Target, a 2OG-Fe(II) oxygenase from Methylophilaceae (possibly one domain of it): MTSPTLQHSISTITDNIAKQGYAVIEQFLNPQEIACLATHAKFLQNAGEMHKATTGITKVENPTLRGDFIHWIDASDASEAEIDYLNLMSELQQAINQAFFLGLFEFESHFAIYPPGAGYQKHLDQFIGKSERKISSILYLNDDWKAEDGGQLRMYLDENDTTRFIDITPQAGKMVVFLSSDFLHEVLPANRERMSITGWFRARSLNS

Starting antibody Fv: VH: QVQLVQSGAEVKKPGASVKVSCKASGYISGDEYLHWVRQAPGQGLEWIGKIILPPEIPHFNQKFEDRATLTVDRSTSTVYMELSSLRSEDTAVYYCAKRVKVKRIYWGQGTTVTVSS VL: DIQMTQSPSSLSASVGDRVTITCRTSGNNPNRVAWYQQKPGKAPKLLIYNTDSSKDAVPSRFSGSGSGTDYTLTISSLQPEDFATYYCQHFYSSPYTFGGGTKVEIK

The two are predicted to dock like this:
Amino acid sequence: MTSPTLQHSISTITDNIAKQGYAVIEQFLNPQEIACLATHAKFLQNAGEMHKATTGITKVENPTLRGDFIHWIDASDASEAEIDYLNLMSELQQAINQAFFLGLFEFESHFAIYPPGAGYQKHLDQFIGKSERKISSILYLNDDWKAEDGGQLRMYLDENDTTRFIDITPQAGKMVVFLSSDFLHEVLPANRERMSITGWFRARSLNS
Amino acid sequence: QVQLVQSGAEVKKPGASVKVSCKASGYISGDEYLHWVRQAPGQGLEWIGKIILPPEIPHFNQKFEDRATLTVDRSTSTVYMELSSLRSEDTAVYYCAKRVKVKRIYWGQGTTVTVSS
Amino acid sequence: DIQMTQSPSSLSASVGDRVTITCRTSGNNPNRVAWYQQKPGKAPKLLIYNTDSSKDAVPSRFSGSGSGTDYTLTISSLQPEDFATYYCQHFYSSPYTFGGGTKVEIK
């Protein structure tokens, strides 16, 4: 059963997506829940399960484009911390489907760890006209994040005016949810390690 | 391969406490999700709680939350389950179990706890 | 909390029979149901995880199915070594409750 606090956060997410196409929730998860996920990310890193991220259809590593290491979560053989997160995101998926009738059927996600100095250049998660990714999500895992640490998610609010953006710090417990095709964004370099879980809610392609 | 070895049988009076140990061999710190399950004589399985190692955060079935404690000694790879204010209905076999991802689970041999006046 | 209602509580069957055991959940669709076999004096043994995935080395006569609130363990042709008690468990959210058990007796 979903707690009243989680239900309120989910309602806020769906309301803000309707109003502006994105939502930012402070403390979507509490510090204990974050500690479990962050510890799992460090375990994956120490076990050699984090791999340099690739981009595009060719799956080529391009460290000037993106500098994170990732681990895709395998829903069929997940850890307990991963299962807890996937179950929570299933509740959010249901709420998004009920609010917007998007037909979302799948959530794919991965841990991401950026070494100090690494970033991710401006991009869209979904190119117009060809993708099953409808909604992007990012959960941040970093305790005690300070302004001088850098590492903001810079999200551009208008594709025709790159001076219009917001900067979102990757503070632990924060959840960012946005329409995948609508917001150019980038990860600015940080002077410390930066951890997150990034995921996408997918709908089926309309093939003809 | 993971082996879980539990402490020996205990006989306790009502109102006392019991502390059952579960020592793991062959497991790697950092993926420790250790569960406790009990089974009263002739009854089914009952989930008590779990602890994550690290950061050593316990979660309990609400039924046990006010009487159960889970602790860890990482130097010996041992988890302890303590149940206080024992009642006759706490008589059971207590199992520890480690789940490594959804498809791998390892069980201890069980510890019989008898509560009698 | 999700409750697991398992039925029947016991059954008797002959070698070769098809046996069906059911679990019904009280709420949320966990779709992460496990089935265990337990023989007297032994710890439970995992047979099925994620509702329908068989553990390695589990005989093919054991299968799981289900969705929503209704989940099933099937033994397609009962063997003498299948005398045991069977439990379902959800692994969706804490607490990870078990069904009440089904004792299978072979005549």

The site spans a helical stretch from Gln32 to Phe43, a loop from Ala75 to Ser79, and a helical stretch from Glu80 to Gln94. It mixes acidic side chains, such as Asp77, Glu80 and Asp84, with nonpolar ones, such as Cys36, Phe43 and Ile83. Antibody residues carry H: or L: for the heavy or light chain and are numbered sequentially along each, while target residues have no prefix. All structures and binding effects here are computed predictions, not measurements.

## Mutant 1: H:50, H:101, L:32

The H:Lys50His, H:Lys101Ile, L:Arg32Met mutant is predicted to bind far worse than the starting design. In the original, H:Lys50 in CDR-H2 forms salt bridges with Glu80 and Asp84, H:Lys101 in CDR-H3 lies against Asp77 and Ala78, and L:Arg32 in CDR-L1 reaches Ile83 and the Ala75 backbone. The mutant has no reliable placement. Stripping this much positive charge from beside an acidic surface is a plausible cause.

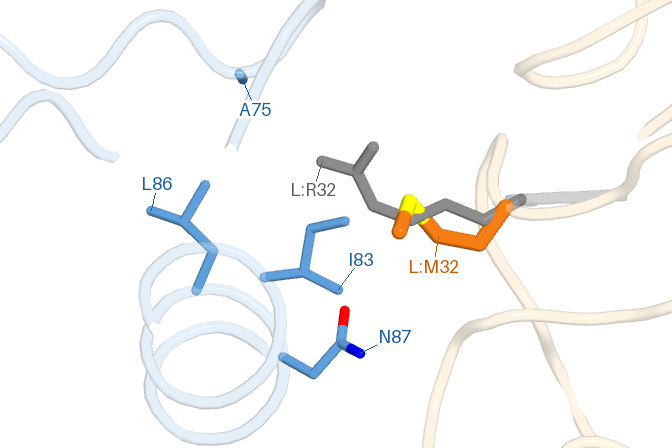
L:Arg32Met overlaid on the earlier pose near Ala75 and Ile83, with the old side chain gray, the new one orange and target residues blue. Dashes in these pictures mark polar contacts in a single prediction; a bond that most other predictions lack is treated as absent in the text.

## Mutant 2: H:52, H:99, L:28

With H:Ile52Leu, H:Arg99Pro and L:Asn28Pro, the model sees a much poorer binder than the start. H:Ile52 rests on Cys36, H:Arg99 pairs with Glu80, and L:Asn28 has no lasting contact. The new complex is too uncertain to read, but proline cannot replace arginine's charge and may also distort CDR-H3.

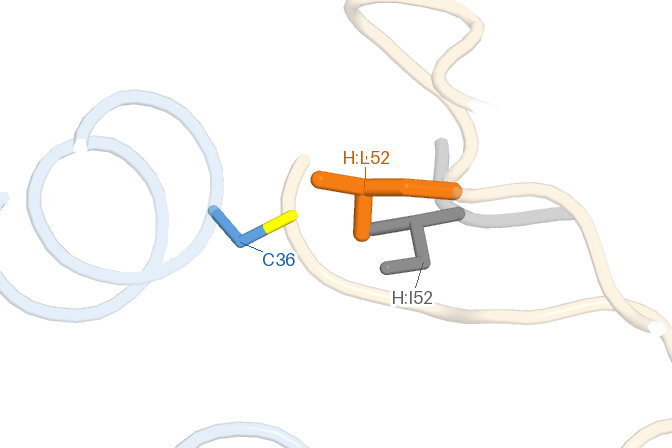
H:Ile52Leu beside Cys36.

## Mutant 3: H:54, H:57

Where H:Pro54Val and H:Ile57Val are made, predicted affinity climbs, and this becomes the current lead. In CDR-H2, H:Pro54 only grazes Thr39, whereas valine packs against it. H:Val57 keeps the Gln32 contact and adds Cys36. Compact nonpolar side chains may let the loop settle closer to this helix, though either swap could be responsible.

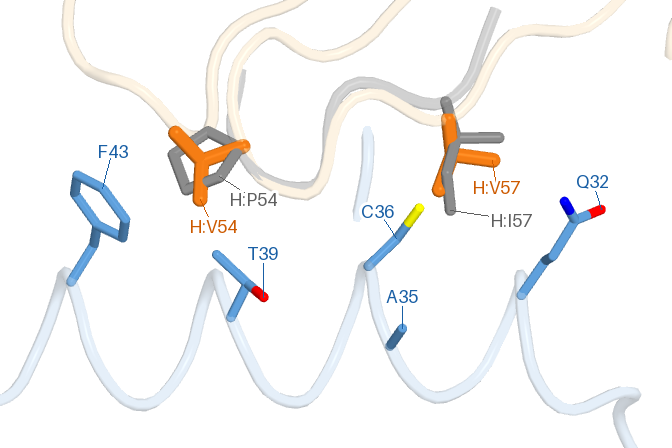
H:Pro54Val and H:Ile57Val near Gln32, Cys36 and Thr39.

## Mutant 4: H:31, H:101

The H:Asp31Arg, H:Lys101Arg mutant probably binds far worse than the current lead, going by the prediction. In CDR-H1, arginine still lies on His40 and Phe43 but lacks the aspartate's hydrogen bond to His40. H:Arg101 trades packing on Asp77 and Ala78 for a hydrogen bond to the Asp77 backbone, and H:Val54 leaves Thr39. Extra positive charge apparently isn't enough when the fit suffers.

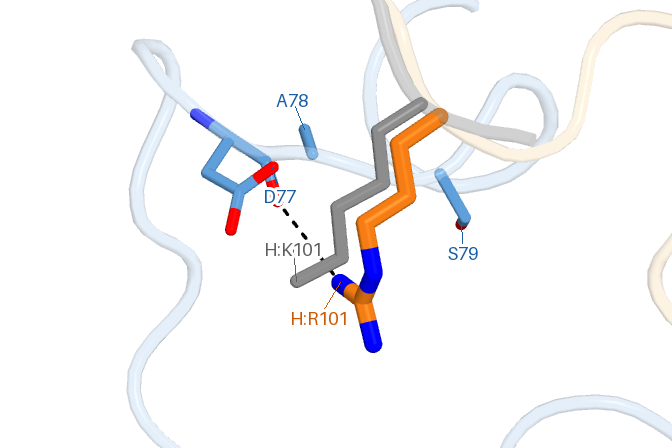
H:Lys101Arg beside Asp77, Ala78 and Ser79.

## Mutant 5: H:35, L:92

H:His35Lys with L:Tyr92Ser looks like a much weaker binder in the model. H:His35 packs on and hydrogen-bonds to Glu80, and lysine makes a salt bridge there instead. In CDR-L3, serine keeps the backbone bond to Asn87 but loses the tyrosine's packing on Asn87 and Glu91 and its bond to Glu91. The new ion pair seemingly cannot make up for the lost fit.

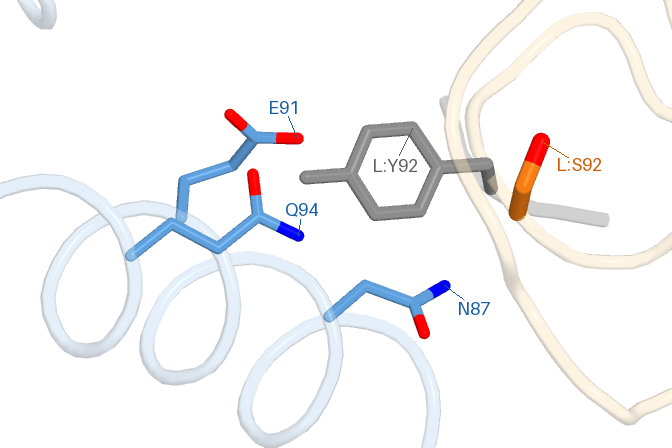
L:Tyr92Ser near Asn87, Glu91 and Gln94.

## Mutant 6: H:31, H:52, L:32

With H:Asp31Ser, H:Ile52Phe and L:Arg32Trp, computed affinity rises, and all three swaps enter the current lead. Serine retains the contacts with His40 and Phe43, while H:Phe52 covers Thr39 as well as Cys36. L:Arg32 was packing only on Ile83. Tryptophan spreads over Ala75, Ile83 and Leu86 and hydrogen-bonds to Asn87, as suits a broad nonpolar ring with a polar NH.

Elsewhere, H:Lys101 gains a salt bridge to Asp77 and L:Asn50 bonds to the Ala75 backbone, while H:Val54, H:Pro55 and H:Val102 lose some packing. The larger aromatic surfaces are a likely benefit, but no swap is tested alone.

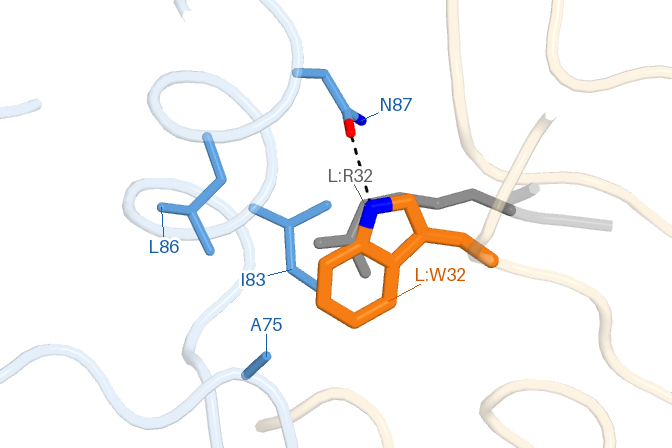
L:Arg32Trp among Ala75, Ile83, Leu86 and Asn87.

## Mutant 7: H:99, H:102

The H:Arg99Asp, H:Val102Ile mutant is expected to bind far worse. In the current lead, H:Arg99 sits against Glu80, and H:Val102 touches Ile83 while bonding backbone to backbone with Ala78. No dependable pose emerges. Aspartate would put like charges together at Glu80, and isoleucine might crowd the loop.

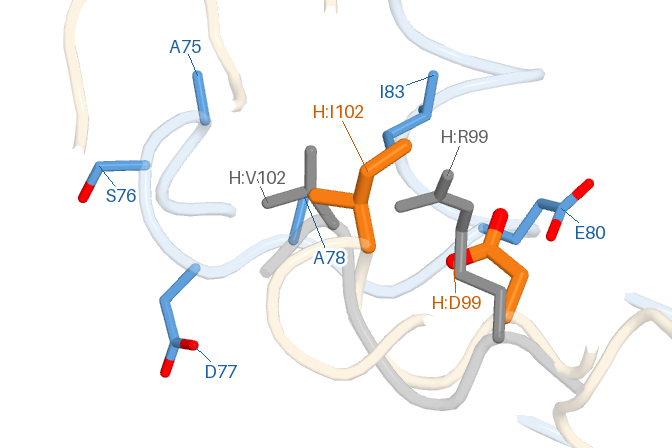
H:Arg99Asp and H:Val102Ile overlaid on the earlier pose near Ala78, Glu80 and Ile83.

## Mutant 8: H:52, L:49, L:96

Combining H:Phe52Leu, L:Tyr49Glu and L:Tyr96Ser gives what looks like a far poorer binder, with no convincing modelled complex. The swaps remove the ring on Cys36 and Thr39, a framework tyrosine that brushes Ser76, and the tyrosine that hydrogen-bonds to Asp84. Serine is probably too short to reach Asp84, and glutamate adds negative charge near an acidic loop.

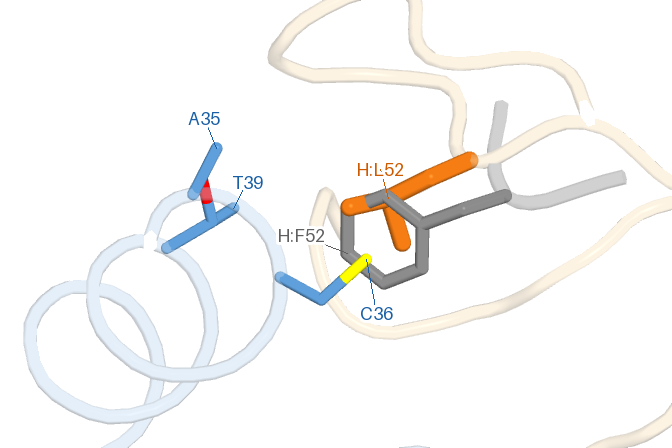
H:Phe52Leu near Ala35, Cys36 and Thr39.

## Mutant 9: H:31, L:91

Where H:Ser31Asp and L:Phe91Tyr are made, predicted affinity slips. The restored aspartate contacts His40 and Phe43 just as serine does. L:Tyr91 packs on Ile83 but loses the backbone bond to Asn87, and neighbouring L:Tyr92 lets go of Ser90 and Gln94. This suggests that the added hydroxyl shifts CDR-L3, although the aspartate's charge may also matter.

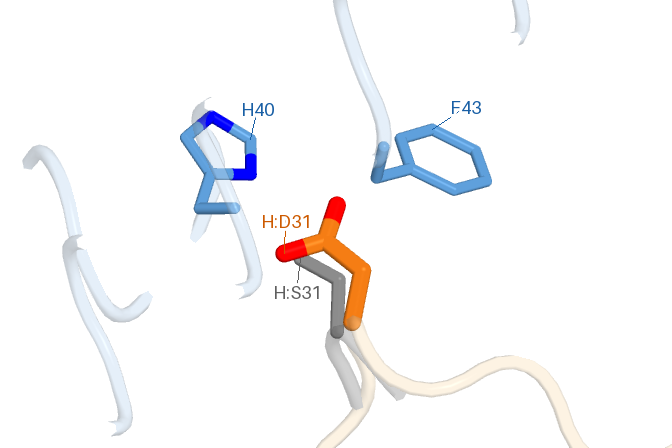
H:Ser31Asp beside His40 and Phe43.

## Mutant 10: H:30, H:52, L:32

The H:Gly30Pro, H:Phe52Pro, L:Trp32Asp mutant most likely binds far worse, and the model cannot place it with confidence. H:Gly30 only skims Thr39, but the aromatic residues cover Cys36 and Thr39 on one helix and Ile83 and Leu86 on the other. Aspartate is a poor match for that greasy surface, and the prolines could strain their loops.

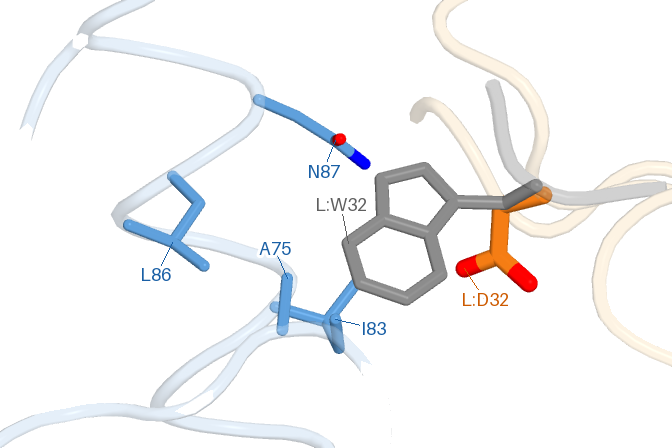
L:Trp32Asp near Ala75, Ile83, Leu86 and Asn87.

## Mutant 11: H:31, L:91, L:92

H:Ser31Thr, L:Phe91Tyr and L:Tyr92Ile together look much worse than the current lead for predicted binding. Threonine adds packing on Thr39 but drops the His40 hydrogen bond, and L:Tyr91 again misses the backbone bond to Asn87. L:Ile92 keeps its own backbone bond there, yet loses the tyrosine's packing and its hydrogen bonds to Ser90, Glu91 and Gln94. This polar end of the helix seems to need more than a hydrophobic side chain.

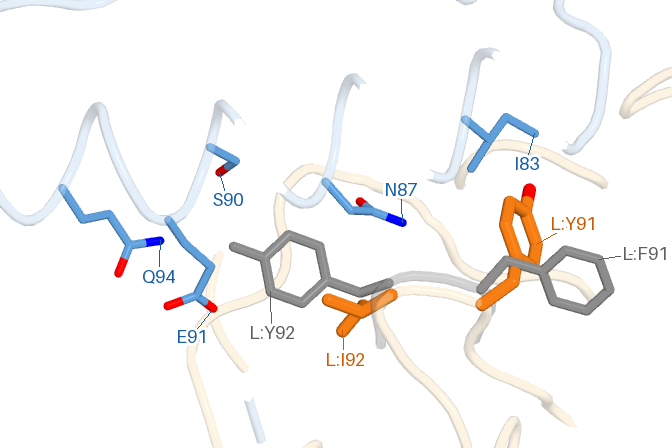
L:Phe91Tyr and L:Tyr92Ile near Ile83, Asn87, Ser90, Glu91 and Gln94.

## Mutant 12: H:30, H:31

With H:Gly30Tyr and H:Ser31Pro, modelled affinity falls. Tyrosine packs on His40 and Phe43, which glycine does not reach, and proline lies on Thr39 and Phe43. However, the serine's hydrogen bond to His40 disappears, and H:Tyr33 comes off Ala81. The added packing may not repay those losses or a stiffer CDR-H1.

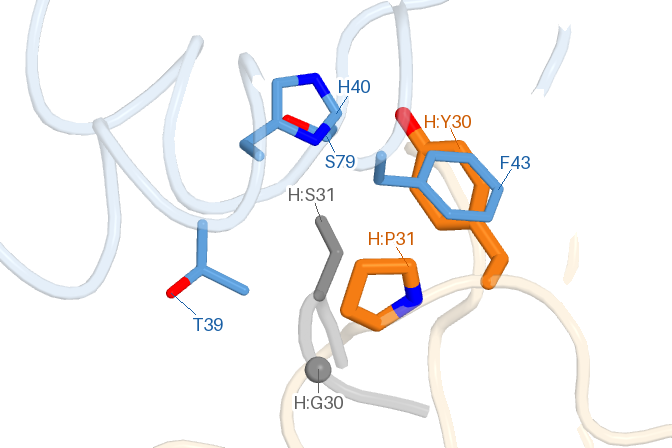
H:Gly30Tyr and H:Ser31Pro near Thr39, His40 and Phe43.

## Mutant 13: H:102, L:96

The H:Val102Ser, L:Tyr96Pro mutant binds worse, according to the prediction. Serine keeps the Ala78 backbone bond and adds hydrogen bonds to Asp77 and Ala78, but gives up valine's packing on Ile83. Proline loses the Asp84 bond, and H:Lys101 and H:Lys103 no longer form salt bridges with Asp77. The new polar contacts appear to be worth less than those they replace.

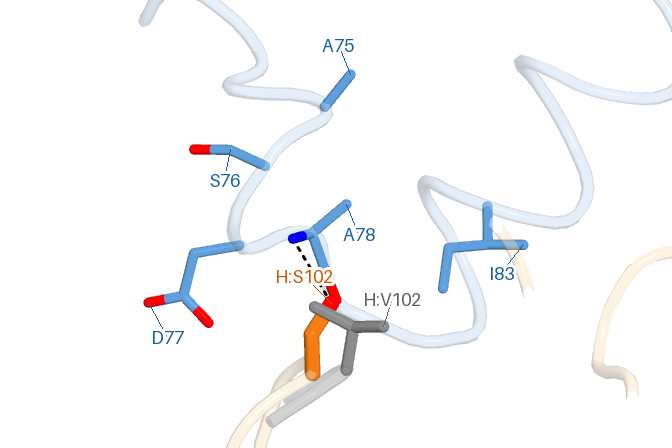
H:Val102Ser near Asp77, Ala78 and Ile83.

## Mutant 14: H:103, L:92, L:93

H:Lys103Ser, L:Tyr92Phe and L:Ser93Gly look neither better nor worse for predicted binding, so the current lead stays. H:Ser103 replaces the Asp77 salt bridge with hydrogen bonds, and H:Lys101 loses its bridge too. L:Phe92 keeps only the packing on Asn87, and position L:93 remains marginal. New Thr39 contacts from H:Ser31 and H:Val54 may compensate. The result suggests that neither the Asp77 ion pairs nor the L:92 hydroxyl is indispensable.

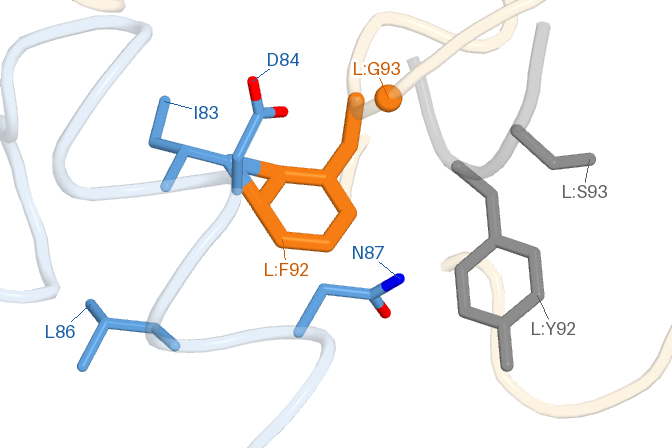
L:Tyr92Phe and L:Ser93Gly near Asp84 and Asn87, with the old binder overlaid on the new pose.

## Mutant 15: H:52, H:102, L:96

Where H:Phe52Trp, H:Val102Pro and L:Tyr96Phe are made, expected affinity drops sharply. The pose is unresolved, so only chemistry offers clues. Tryptophan may be too large for the spot on Cys36 and Thr39, proline has no backbone NH to offer the Ala78 loop, and phenylalanine lacks the hydroxyl for bonding to Asp84.

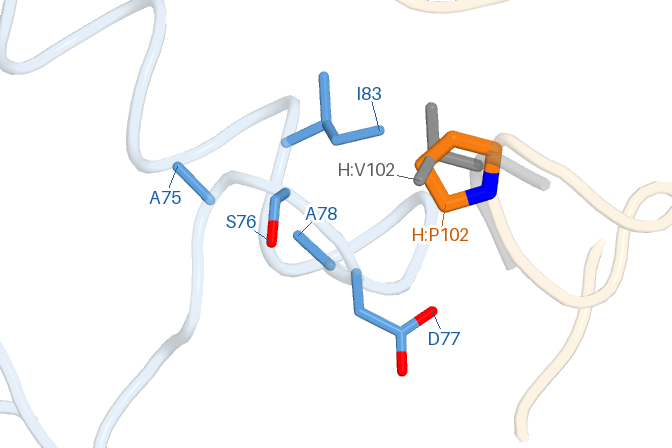
H:Val102Pro near Asp77, Ala78 and Ile83.

## Mutant 16: H:52, H:55, L:93

The H:Phe52Leu, H:Pro55Arg, L:Ser93Arg mutant is predicted to bind far worse. Leucine still covers Cys36 and Thr39, and H:Arg55, like the proline before it, hardly engages the helix. L:Arg93 gains a salt bridge to Glu91, while the hydrogen bonds from L:Tyr92 to Ser90 and from L:Asn50 to Ala75 vanish. These modest changes don't clearly explain so large a drop.

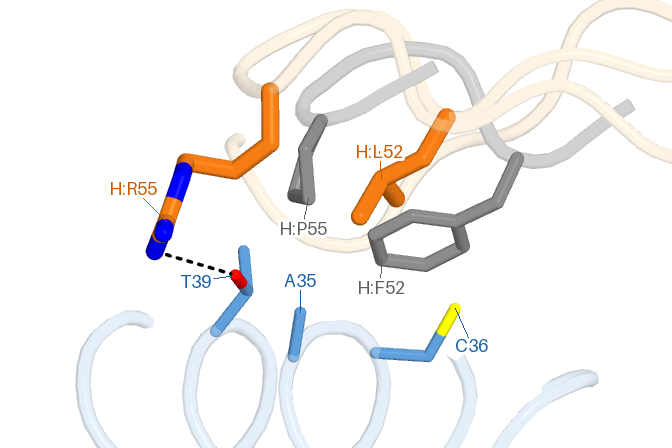
H:Phe52Leu and H:Pro55Arg near Ala35, Cys36 and Thr39.

## Mutant 17: H:55, L:30

H:Pro55Leu with L:Pro30Phe looks like a better binder in the model, and takes over as the current lead. H:Pro55 only brushes Ala35 and Thr39, whereas leucine reaches out to pack on Ala35 and Cys36, both small and nonpolar. H:Lys101 and H:Val102 also add contacts with Asp77. Position L:30 makes no persistent contact before or after, so leucine is the more obvious explanation, though phenylalanine could act through loop shape.

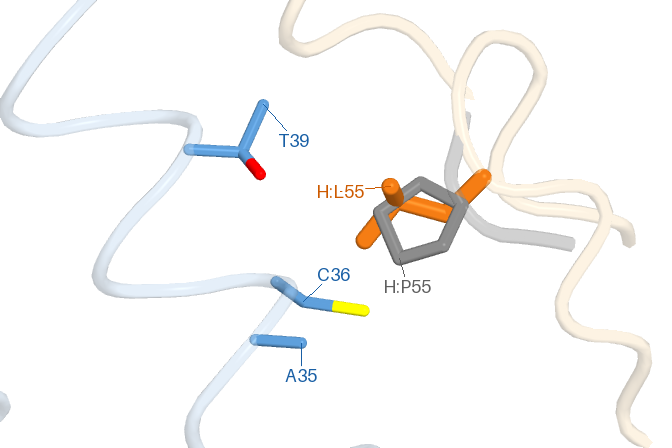
H:Pro55Leu near Ala35, Cys36 and Thr39.

## What this target wants

The best design overall is mutant 17, predicted to bind far better than the start and with a confidently modelled interface. It carries H:Asp31Ser, H:Ile52Phe, H:Pro54Val, H:Pro55Leu, H:Ile57Val, L:Pro30Phe and L:Arg32Trp.

Final sequence: VH: QVQLVQSGAEVKKPGASVKVSCKASGYISGSEYLHWVRQAPGQGLEWIGKIFLVLEVPHFNQKFEDRATLTVDRSTSTVYMELSSLRSEDTAVYYCAKRVKVKRIYWGQGTTVTVSS VL: DIQMTQSPSSLSASVGDRVTITCRTSGNNFNWVAWYQQKPGKAPKLLIYNTDSSKDAVPSRFSGSGSGTDYTLTISSLQPEDFATYYCQHFYSSPYTFGGGTKVEIK

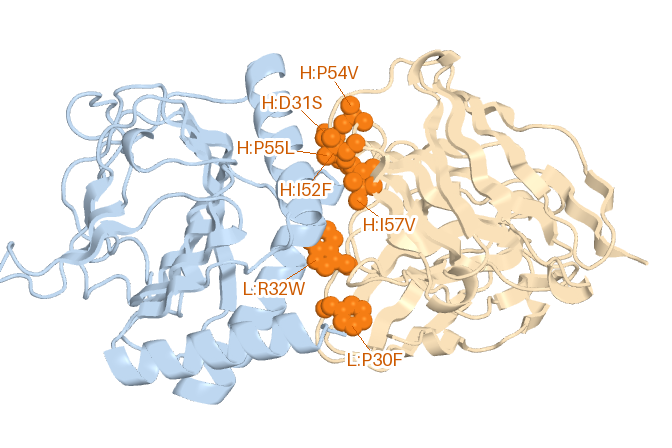
The final complex, with the target pale blue, the binder pale orange and side chains that differ from the start as orange spheres.

Since every mutant combines swaps, the preferences at single positions are inferences. The predictions favor nonpolar cover for the Gln32 to Thr39 stretch, from phenylalanine at H:52, leucine at H:55 and valine at H:57, with a small hydrogen-bonding residue at H:31 for His40. On the other helix they favor tryptophan at L:32 over Ile83 and Leu86, phenylalanine at L:91, and an aromatic ring at L:92 against Asn87.

The acidic centre is best met by keeping H:Lys50, H:Arg99 and H:His35 around Glu80, and L:Tyr96 on Asp84. H:Val102 holds the Ala78 backbone and touches Ile83, while H:103 seems to tolerate a neutral polar residue.

The predictions argue against acidic side chains facing Glu80 or the Ile83 patch, shrinking the aromatic contacts, and introducing prolines into the binding loops. They also give no support to adding arginine or lysine just to gain a salt bridge at the expense of existing packing.